# Antibody recognition of a 2Fe-2S ferredoxin-type domain

The target is a 2Fe-2S ferredoxin-type domain-containing protein from Bacillales.

Target sequence: MGKFNIHVQPDNRTIESKEGNSILDIASQNGVKIKVGCKGGGCGICKIQVLEGEVERGITSRSVLSLEEIEQGYALSCKAEPKSDVVITYNRK

Starting antibody Fv, with heavy (HC) and light (LC) chains each numbered sequentially: VH: EVKLLESGPGLVAPSESLSITCTISGFSSEDRIISWIRQPPGKGLEWLGVIRSSGKTYFNSLFKSRLSITRDNSKSQVFLEMDSLQTDDTAMYYCAKMQGKLYIAYWGQGTSVTVSS VL: EIVMTQSPKFMSTSIGDRVNITCKATQNVGDLLTWYQQKPGQSPQALIFLANYRKTGVPARFTGSGSGTDFTLTINNVKSEDLADYFCLQGYDDTLTFGSGTKLEIK

Predicted complex (target, then binder):
């Protein structure tokens, strides 16, 4: 409980989550570079799209992550923690 | 893990109303898009409507005048109401959680509704 | 108003065969097309979403192709457990539309 697989589609990598760590933290610790413009979630550049599974998105500004973006599967990798095994992507066209 | 369970009346008389409750667990607090689908015996799937995370609803135009979808977040429940049932409304009724707006990811086991006098 | 025309309605095939099931949309839906499998007595399950993304756990013999208005689900090397109904679903609109379904029988 609390350990989930994170499959990162562009990198074709699977990494294991740690409780209390964001998806960005885990990716960085495992050498998977998610494109980010800032840290801490204030700018929105660390957006990922969750293709499978569930995440907890954390506290963030609606100007950074809107309800419409959440409905399209977006989360901020710097804030999001998985609640199940997940498949994520970034830079999807 | 996301789980959905439908609870409905089973048998409904013609011209009466249907109310089905969908109880959901394991979902994200922010991503709560729930669709309702039905399947008449031996037939295909009919999408009925959706309630988005915002609470906004959209309905299949064929059923729109008879449908209502509402939500009680404190109980993790979504409700389907359908008016003026006829025998051809007999079907298995499913609630299902969407993966965002991308696809229907998690299905309930369904609840059977028969419309008969 | 997006109508999904699915064909064939029925198909009988042999183990090891290759099967193609098509869906055509009345307007461009981009890649927002999902294929579902429904085995007898079960709820439907997603196989492929975004036209060609195979969901985790789905055998590689299932592939999706197409974009815009024309989409195909291909089942290579059909197995007995593939006996099911198959449905496409467009997700482009605020309202969703299933195709009419394909019943696949195994000889």

Every structure here, and every rise, fall or lack of change in binding, is computed rather than measured.

## CDR-H3 and the surrounding loops

With HC Q99I and HC L102D in place, the binder is predicted to fall far short of the parent, the best design so far. HC Q99 lies against target L51 and E52 and hydrogen-bonds to the G53 backbone, a bond isoleucine's side chain cannot make. The other swap puts a charge near hydrophobic target V50 and L51. Either could hurt, but the mutant has no reliable pose to inspect.

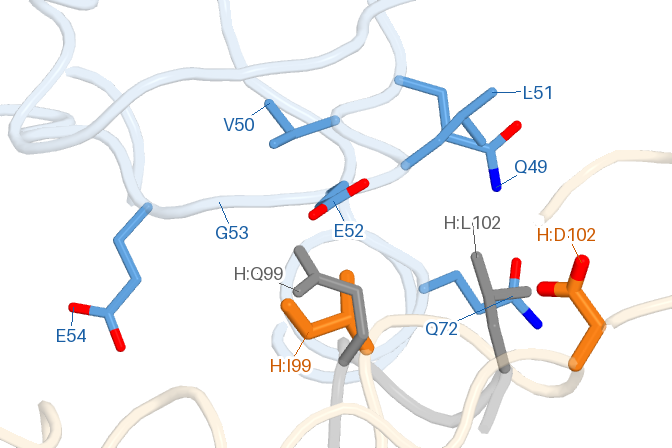
HC Q99I and L102D near target L51, E52 and G53, with old side chains gray, new ones orange and target residues blue. Throughout, dashed lines are the polar contacts of just the one model drawn; a bond that most other predictions lack is treated as absent in the text.

Put simply, HC G26I, HC Y103P, LC L50E and LC K55L together weaken predicted binding. In the parent, HC Y103 hydrogen-bonds to the target L51 backbone and LC K55 forms a salt bridge with target E52. The new side chains can do neither, which may explain why the docking becomes uncertain.

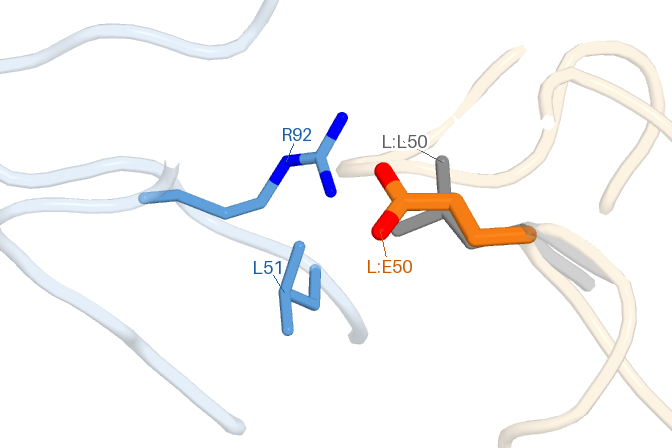
LC L50E, overlaid on the parent's pose, near target L51 and R92.

The mutant combining HC S29D and HC S53T is modelled as about as strong as the parent, which is kept. Hydrogen bonds to target E56 and E71 give way to a glancing contact with R57 and packing on L67, respectively. HC F27 also loses its backbone bond to target K83. These bonds seem replaceable.

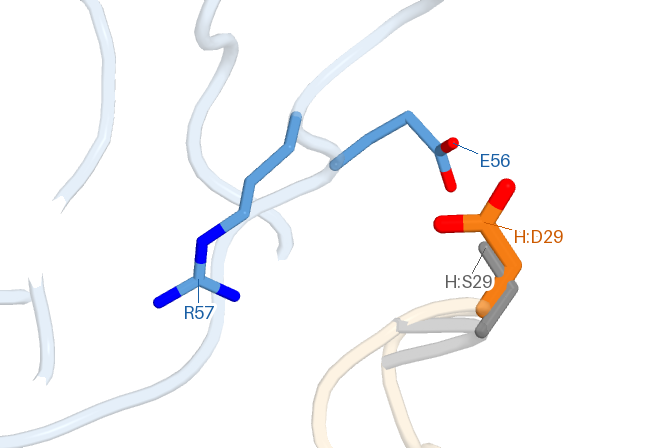
HC S29D beside target E56 and R57.

Given HC G26K, HC L102E, HC Y103V and LC D31F, the model expects greatly diminished binding. Valine cannot reproduce the HC Y103 hydrogen bond, phenylalanine cannot keep the LC D31 salt bridge to target R92, and HC 102 again becomes acidic. Without a dependable pose, the causes cannot be separated.

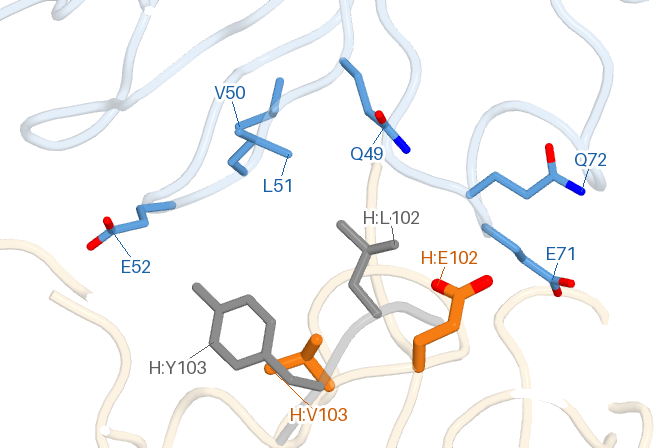
HC L102E and Y103V, overlaid on the parent's pose, near target V50, L51 and E52.

## Target L51 and the adjoining loop

For the mutant with HC Y103H and LC F49L, predicted binding deteriorates. Both parent rings meet target L51, the tyrosine through its backbone and the phenylalanine by covering it and E52. Histidine can donate a hydrogen bond but has a shorter reach, and leucine offers less flat surface. The smaller pair may fit poorly, though its placement is unresolved.

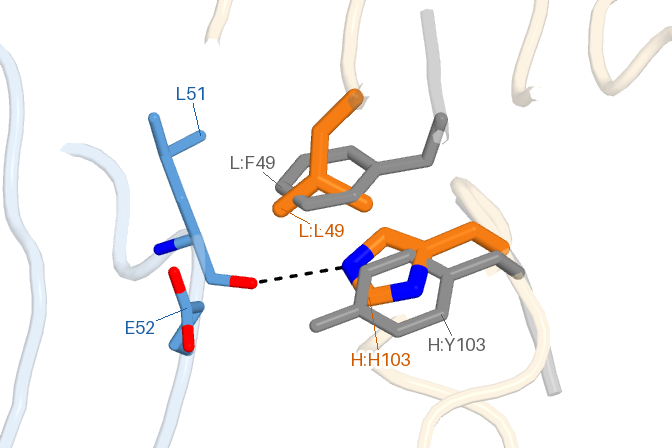
LC F49L and HC Y103H beside target L51 and E52.

The mutant carrying HC Y103L and LC L50A is computed to be a much weaker binder than the parent, with no settled orientation. Leucine lacks the donor for the target L51 backbone, while alanine trims the side chain that rests on target R92. Both losses plausibly contribute.

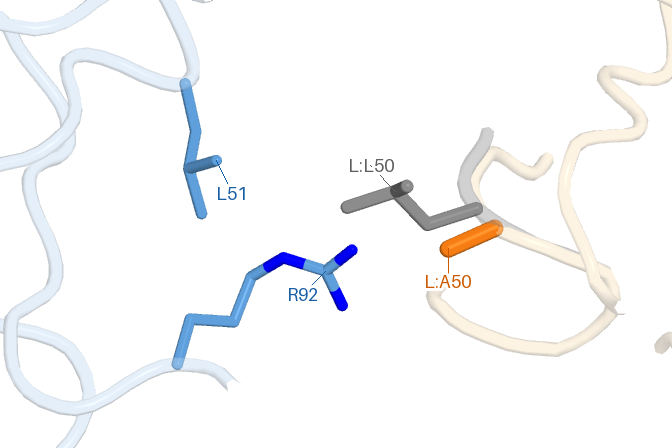
LC L50A, overlaid on the parent's pose, near target L51 and R92.

With HC F27E and HC Q99T in place, the modelled binder badly underperforms the parent and cannot be placed with confidence. HC F27 bonds to target K83 through its backbone, but glutamate adds negative charge to a loop already close to target acids. Threonine, though polar, is probably too short to reach target G53 as glutamine does.

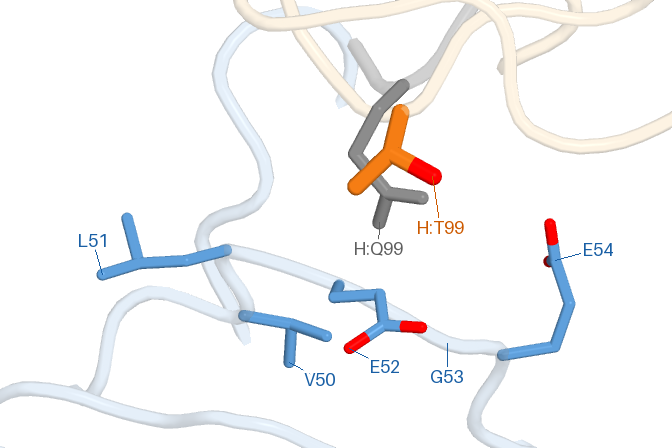
HC Q99T near target L51, E52 and G53.

The swaps HC S28D, S29R, D31Q and G100H make the binder hold the target less tightly in the prediction. The parent's serines hydrogen-bond to target E54, V55 and E56, and HC G100 grazes E71 and G73. Removing HC D31 should ease repulsion from target E54, but D28 may restore it, and histidine may crowd the interface. No trustworthy pose emerges to test these ideas.

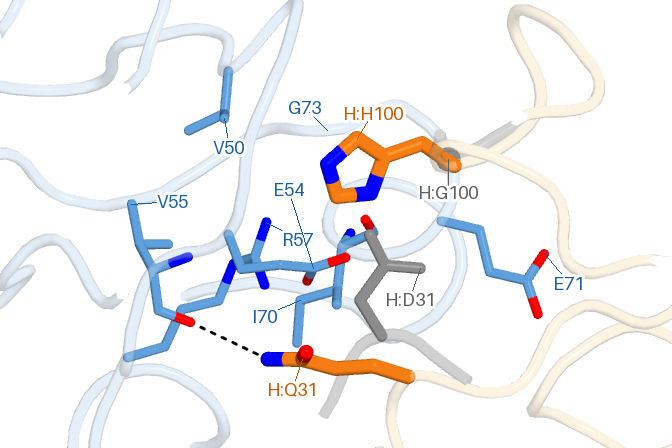
HC G100H and D31Q near target E54, R57, E71 and G73.

## CDR-H2, CDR-L2 and the target's glutamates

The mutant with HC R52Y, HC S53L, LC Y53N and LC K55F is predicted to be by far the weaker binder, and its docking is unclear. It gives up the charges behind two salt bridges, HC R52 to target E71 and LC K55 to target E52. It also shrinks LC Y53, which covers target Q9 and L51. Losing both charges against an acidic surface may be too costly.

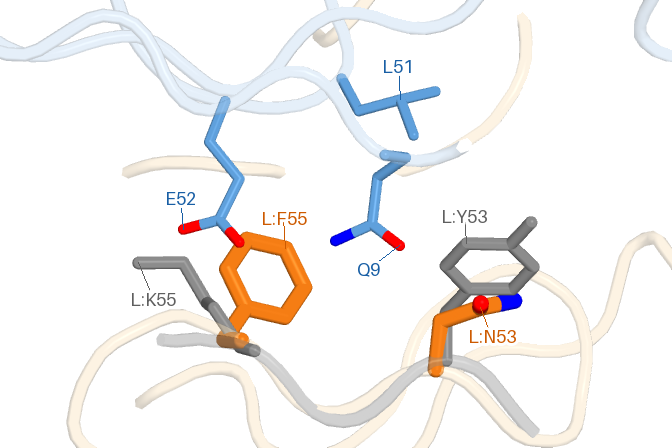
LC Y53N and K55F, overlaid on the parent's pose, near target Q9, L51 and E52.

Given HC L102K and HC Y106Q, expected binding drops sharply. The parent residues only brush the target, HC L102 around V50 and L51, and HC Y106 at G53 and E54. Such light contacts do not explain the result, and no firm pose is found. These residues may help shape CDR-H3.

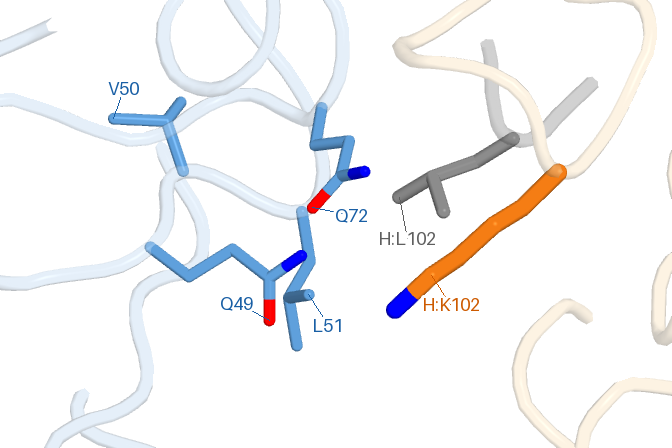
HC L102K near target Q49, V50, L51 and Q72.

For the mutant with HC K56R, LC Y53N, LC G91T and LC D94L, predicted binding improves, and it becomes the parent. LC N53 trades the tyrosine's packing for a hydrogen bond to target Q9, a natural pairing of amides. The other three positions make no lasting target contact before or after, and HC S29 loses its bond to target E56. The gain belongs to the set, but LC Y53N is evidently tolerable despite its earlier appearance in a weaker mutant.

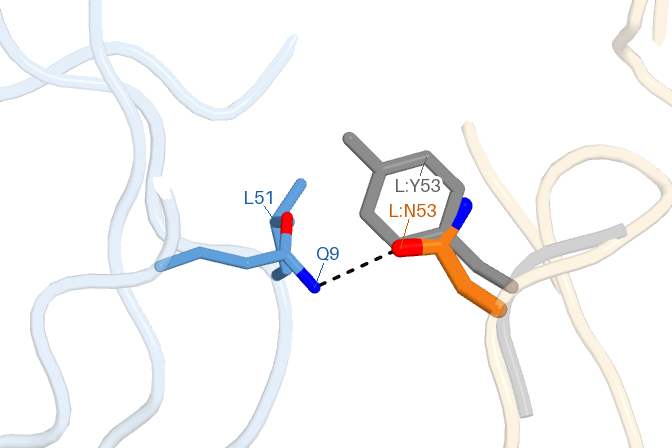
LC Y53N beside target Q9 and L51.

The mutant adding HC R32N, HC R52Y, HC G100S and LC D31N is a stronger predicted binder than the parent and replaces it. HC Y52 still rests on target E71, while the inherited HC R56 takes over the salt bridge. That handover may be why HC R52Y is acceptable here. HC S100 now packs against target Q72, and HC N32, like the arginine, has no steady contact.

LC N31 gives up the bridge to target R92. HC D31 moves from target E54 to pair with R57, while HC V2 and I33 lose their packing.

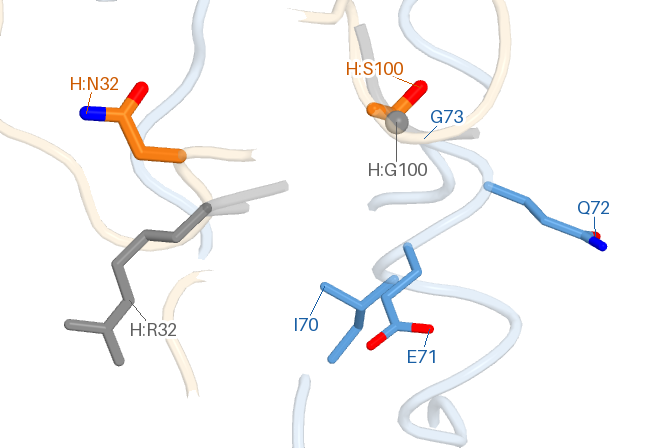
HC G100S and R32N near target I70, E71, Q72 and G73.

## The target helix from E68 to Q72 and the CDR-H3 contacts

With HC Y52K, S100D, L102G and Y103F in place, the binder appears much weaker than the parent in the model and has no convincing pose. Phenylalanine keeps the ring but lacks the hydroxyl that bonds to target L51. Glycine removes the packing HC L102 now makes on target Q72, and aspartate brings negative charge near E71. Any attraction between the new lysine and target E71 seems insufficient to compensate.

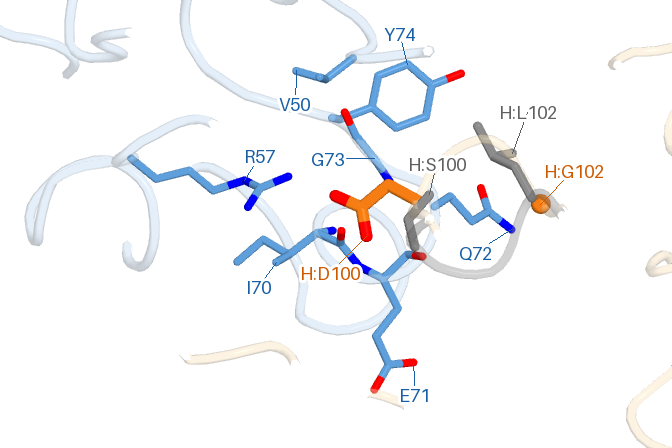
HC S100D and L102G, overlaid on the parent's pose, near target E71, Q72 and G73.

Taken together, HC E30T, HC S100A, HC Y103W and LC T56P loosen the predicted grip. HC T30 loses a faint contact with target R62, but HC A100 still packs on Q72. HC W103 keeps the bond to the target L51 backbone and adds packing on E52, while HC L102 and LC L50 gain contact with L51. However, LC P56 merely touches target E52 where threonine made two hydrogen bonds, and the LC K55 salt bridge disappears. The extra packing probably cannot make up for leaving E52 without these polar partners.

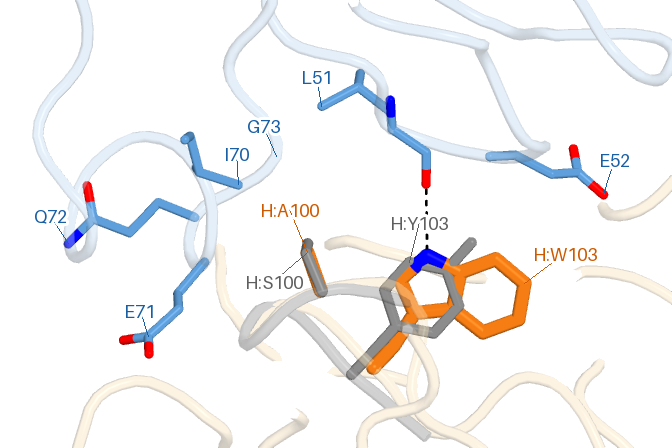
HC S100A and Y103W near target L51, E52 and Q72.

The mutant with HC S53P and HC S54D is modelled as the stronger binder and becomes the parent. Neither position holds a steady target contact before or after. Elsewhere, HC K101 gains a salt bridge with target E68, and HC D31 loses its bridge to R57. Proline may stiffen CDR-H2, but the contacts offer no direct explanation.

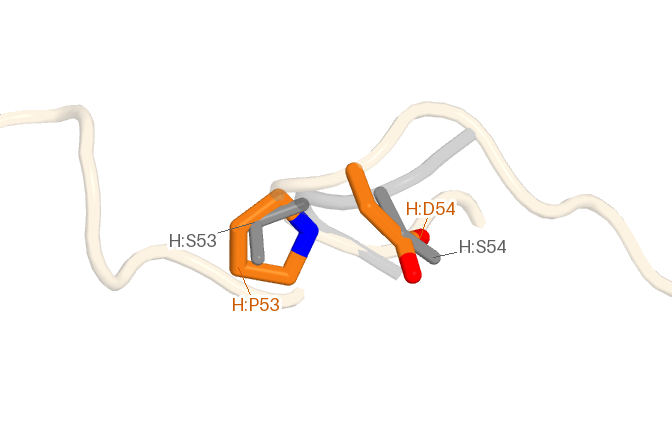
HC S54D and S53P, with no target residue close enough to be drawn.

Given HC K101L, HC Y106T, LC K55R and LC T56N, the model expects far poorer binding and finds no reliable docking. HC K101 pairs with target E68, packs on E71 and bonds to it backbone to backbone. Leucine could keep the backbone bond but not the salt bridge. The LC swaps stay polar, yet may disturb the fit around target E52.

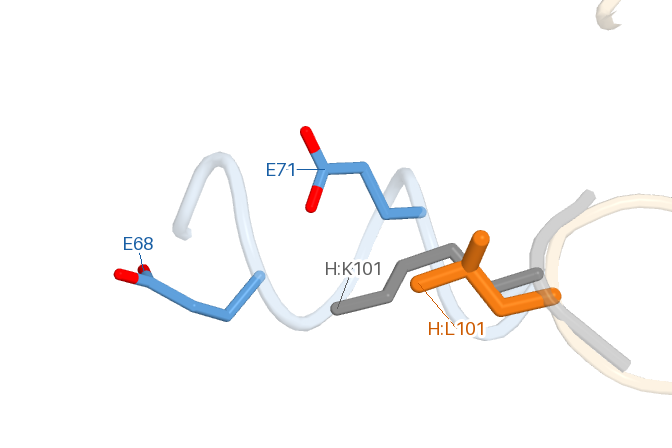
HC K101L beside target E68 and E71.

For the mutant with HC Y103S and HC Y106S, predicted binding deteriorates severely, leaving the pose in doubt. Serine retains a hydroxyl but probably cannot reach the target L51 backbone from HC 103. HC Y106 only skims target G53, so any cost there may lie in loop support.

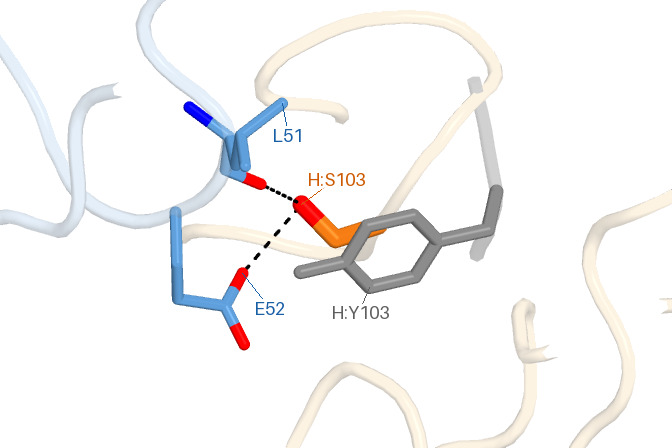
HC Y103S near target L51 and E52.

## The assembled interface

The best design carries HC R32N, R52Y, S53P, S54D, K56R and G100S, with LC D31N, Y53N, G91T and D94L. Its modelled interface is confident, and it is predicted to bind far better than the start.

Final sequence: VH: EVKLLESGPGLVAPSESLSITCTISGFSSEDNIISWIRQPPGKGLEWLGVIYPDGRTYFNSLFKSRLSITRDNSKSQVFLEMDSLQTDDTAMYYCAKMQSKLYIAYWGQGTSVTVSS VL: EIVMTQSPKFMSTSIGDRVNITCKATQNVGNLLTWYQQKPGQSPQALIFLANNRKTGVPARFTGSGSGTDFTLTINNVKSEDLADYFCLQTYDLTLTFGSGTKLEIK

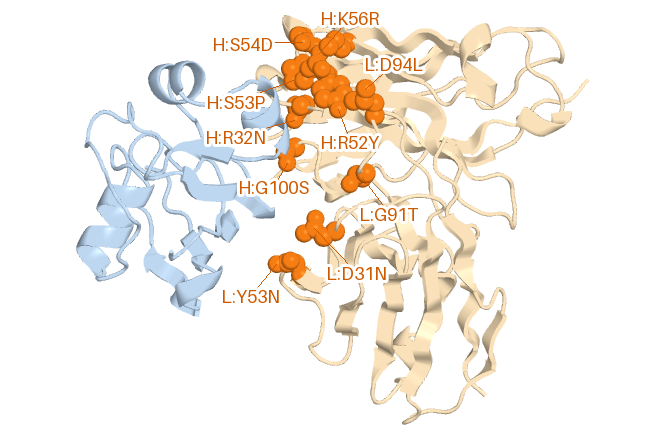
The final complex, with the target pale blue, the binder pale orange and side chains that differ from the start as orange spheres.

The predictions favor positive side chains facing the target's glutamates: LC K55 at E52, HC K97 at E54, HC K101 at E68 and HC R56 at E71. Around target L51 to G53, they favor aromatic packing from LC F49 and long hydrogen-bond donors at HC Q99 and Y103, with LC T56 bonding to E52. HC Y52 covers target E71, HC F27 rests on E54 and K83, a small side chain at HC 100 fits against Q72, and the amide of LC N53 suits Q9.

The models argue against shortening HC 99 or 103, placing a charge or glycine at HC 102, and stripping polar partners from target E52. The salt bridges to target R57 and R92 appear dispensable. Because every mutant combines swaps, these preferences are inferences from sets of changes.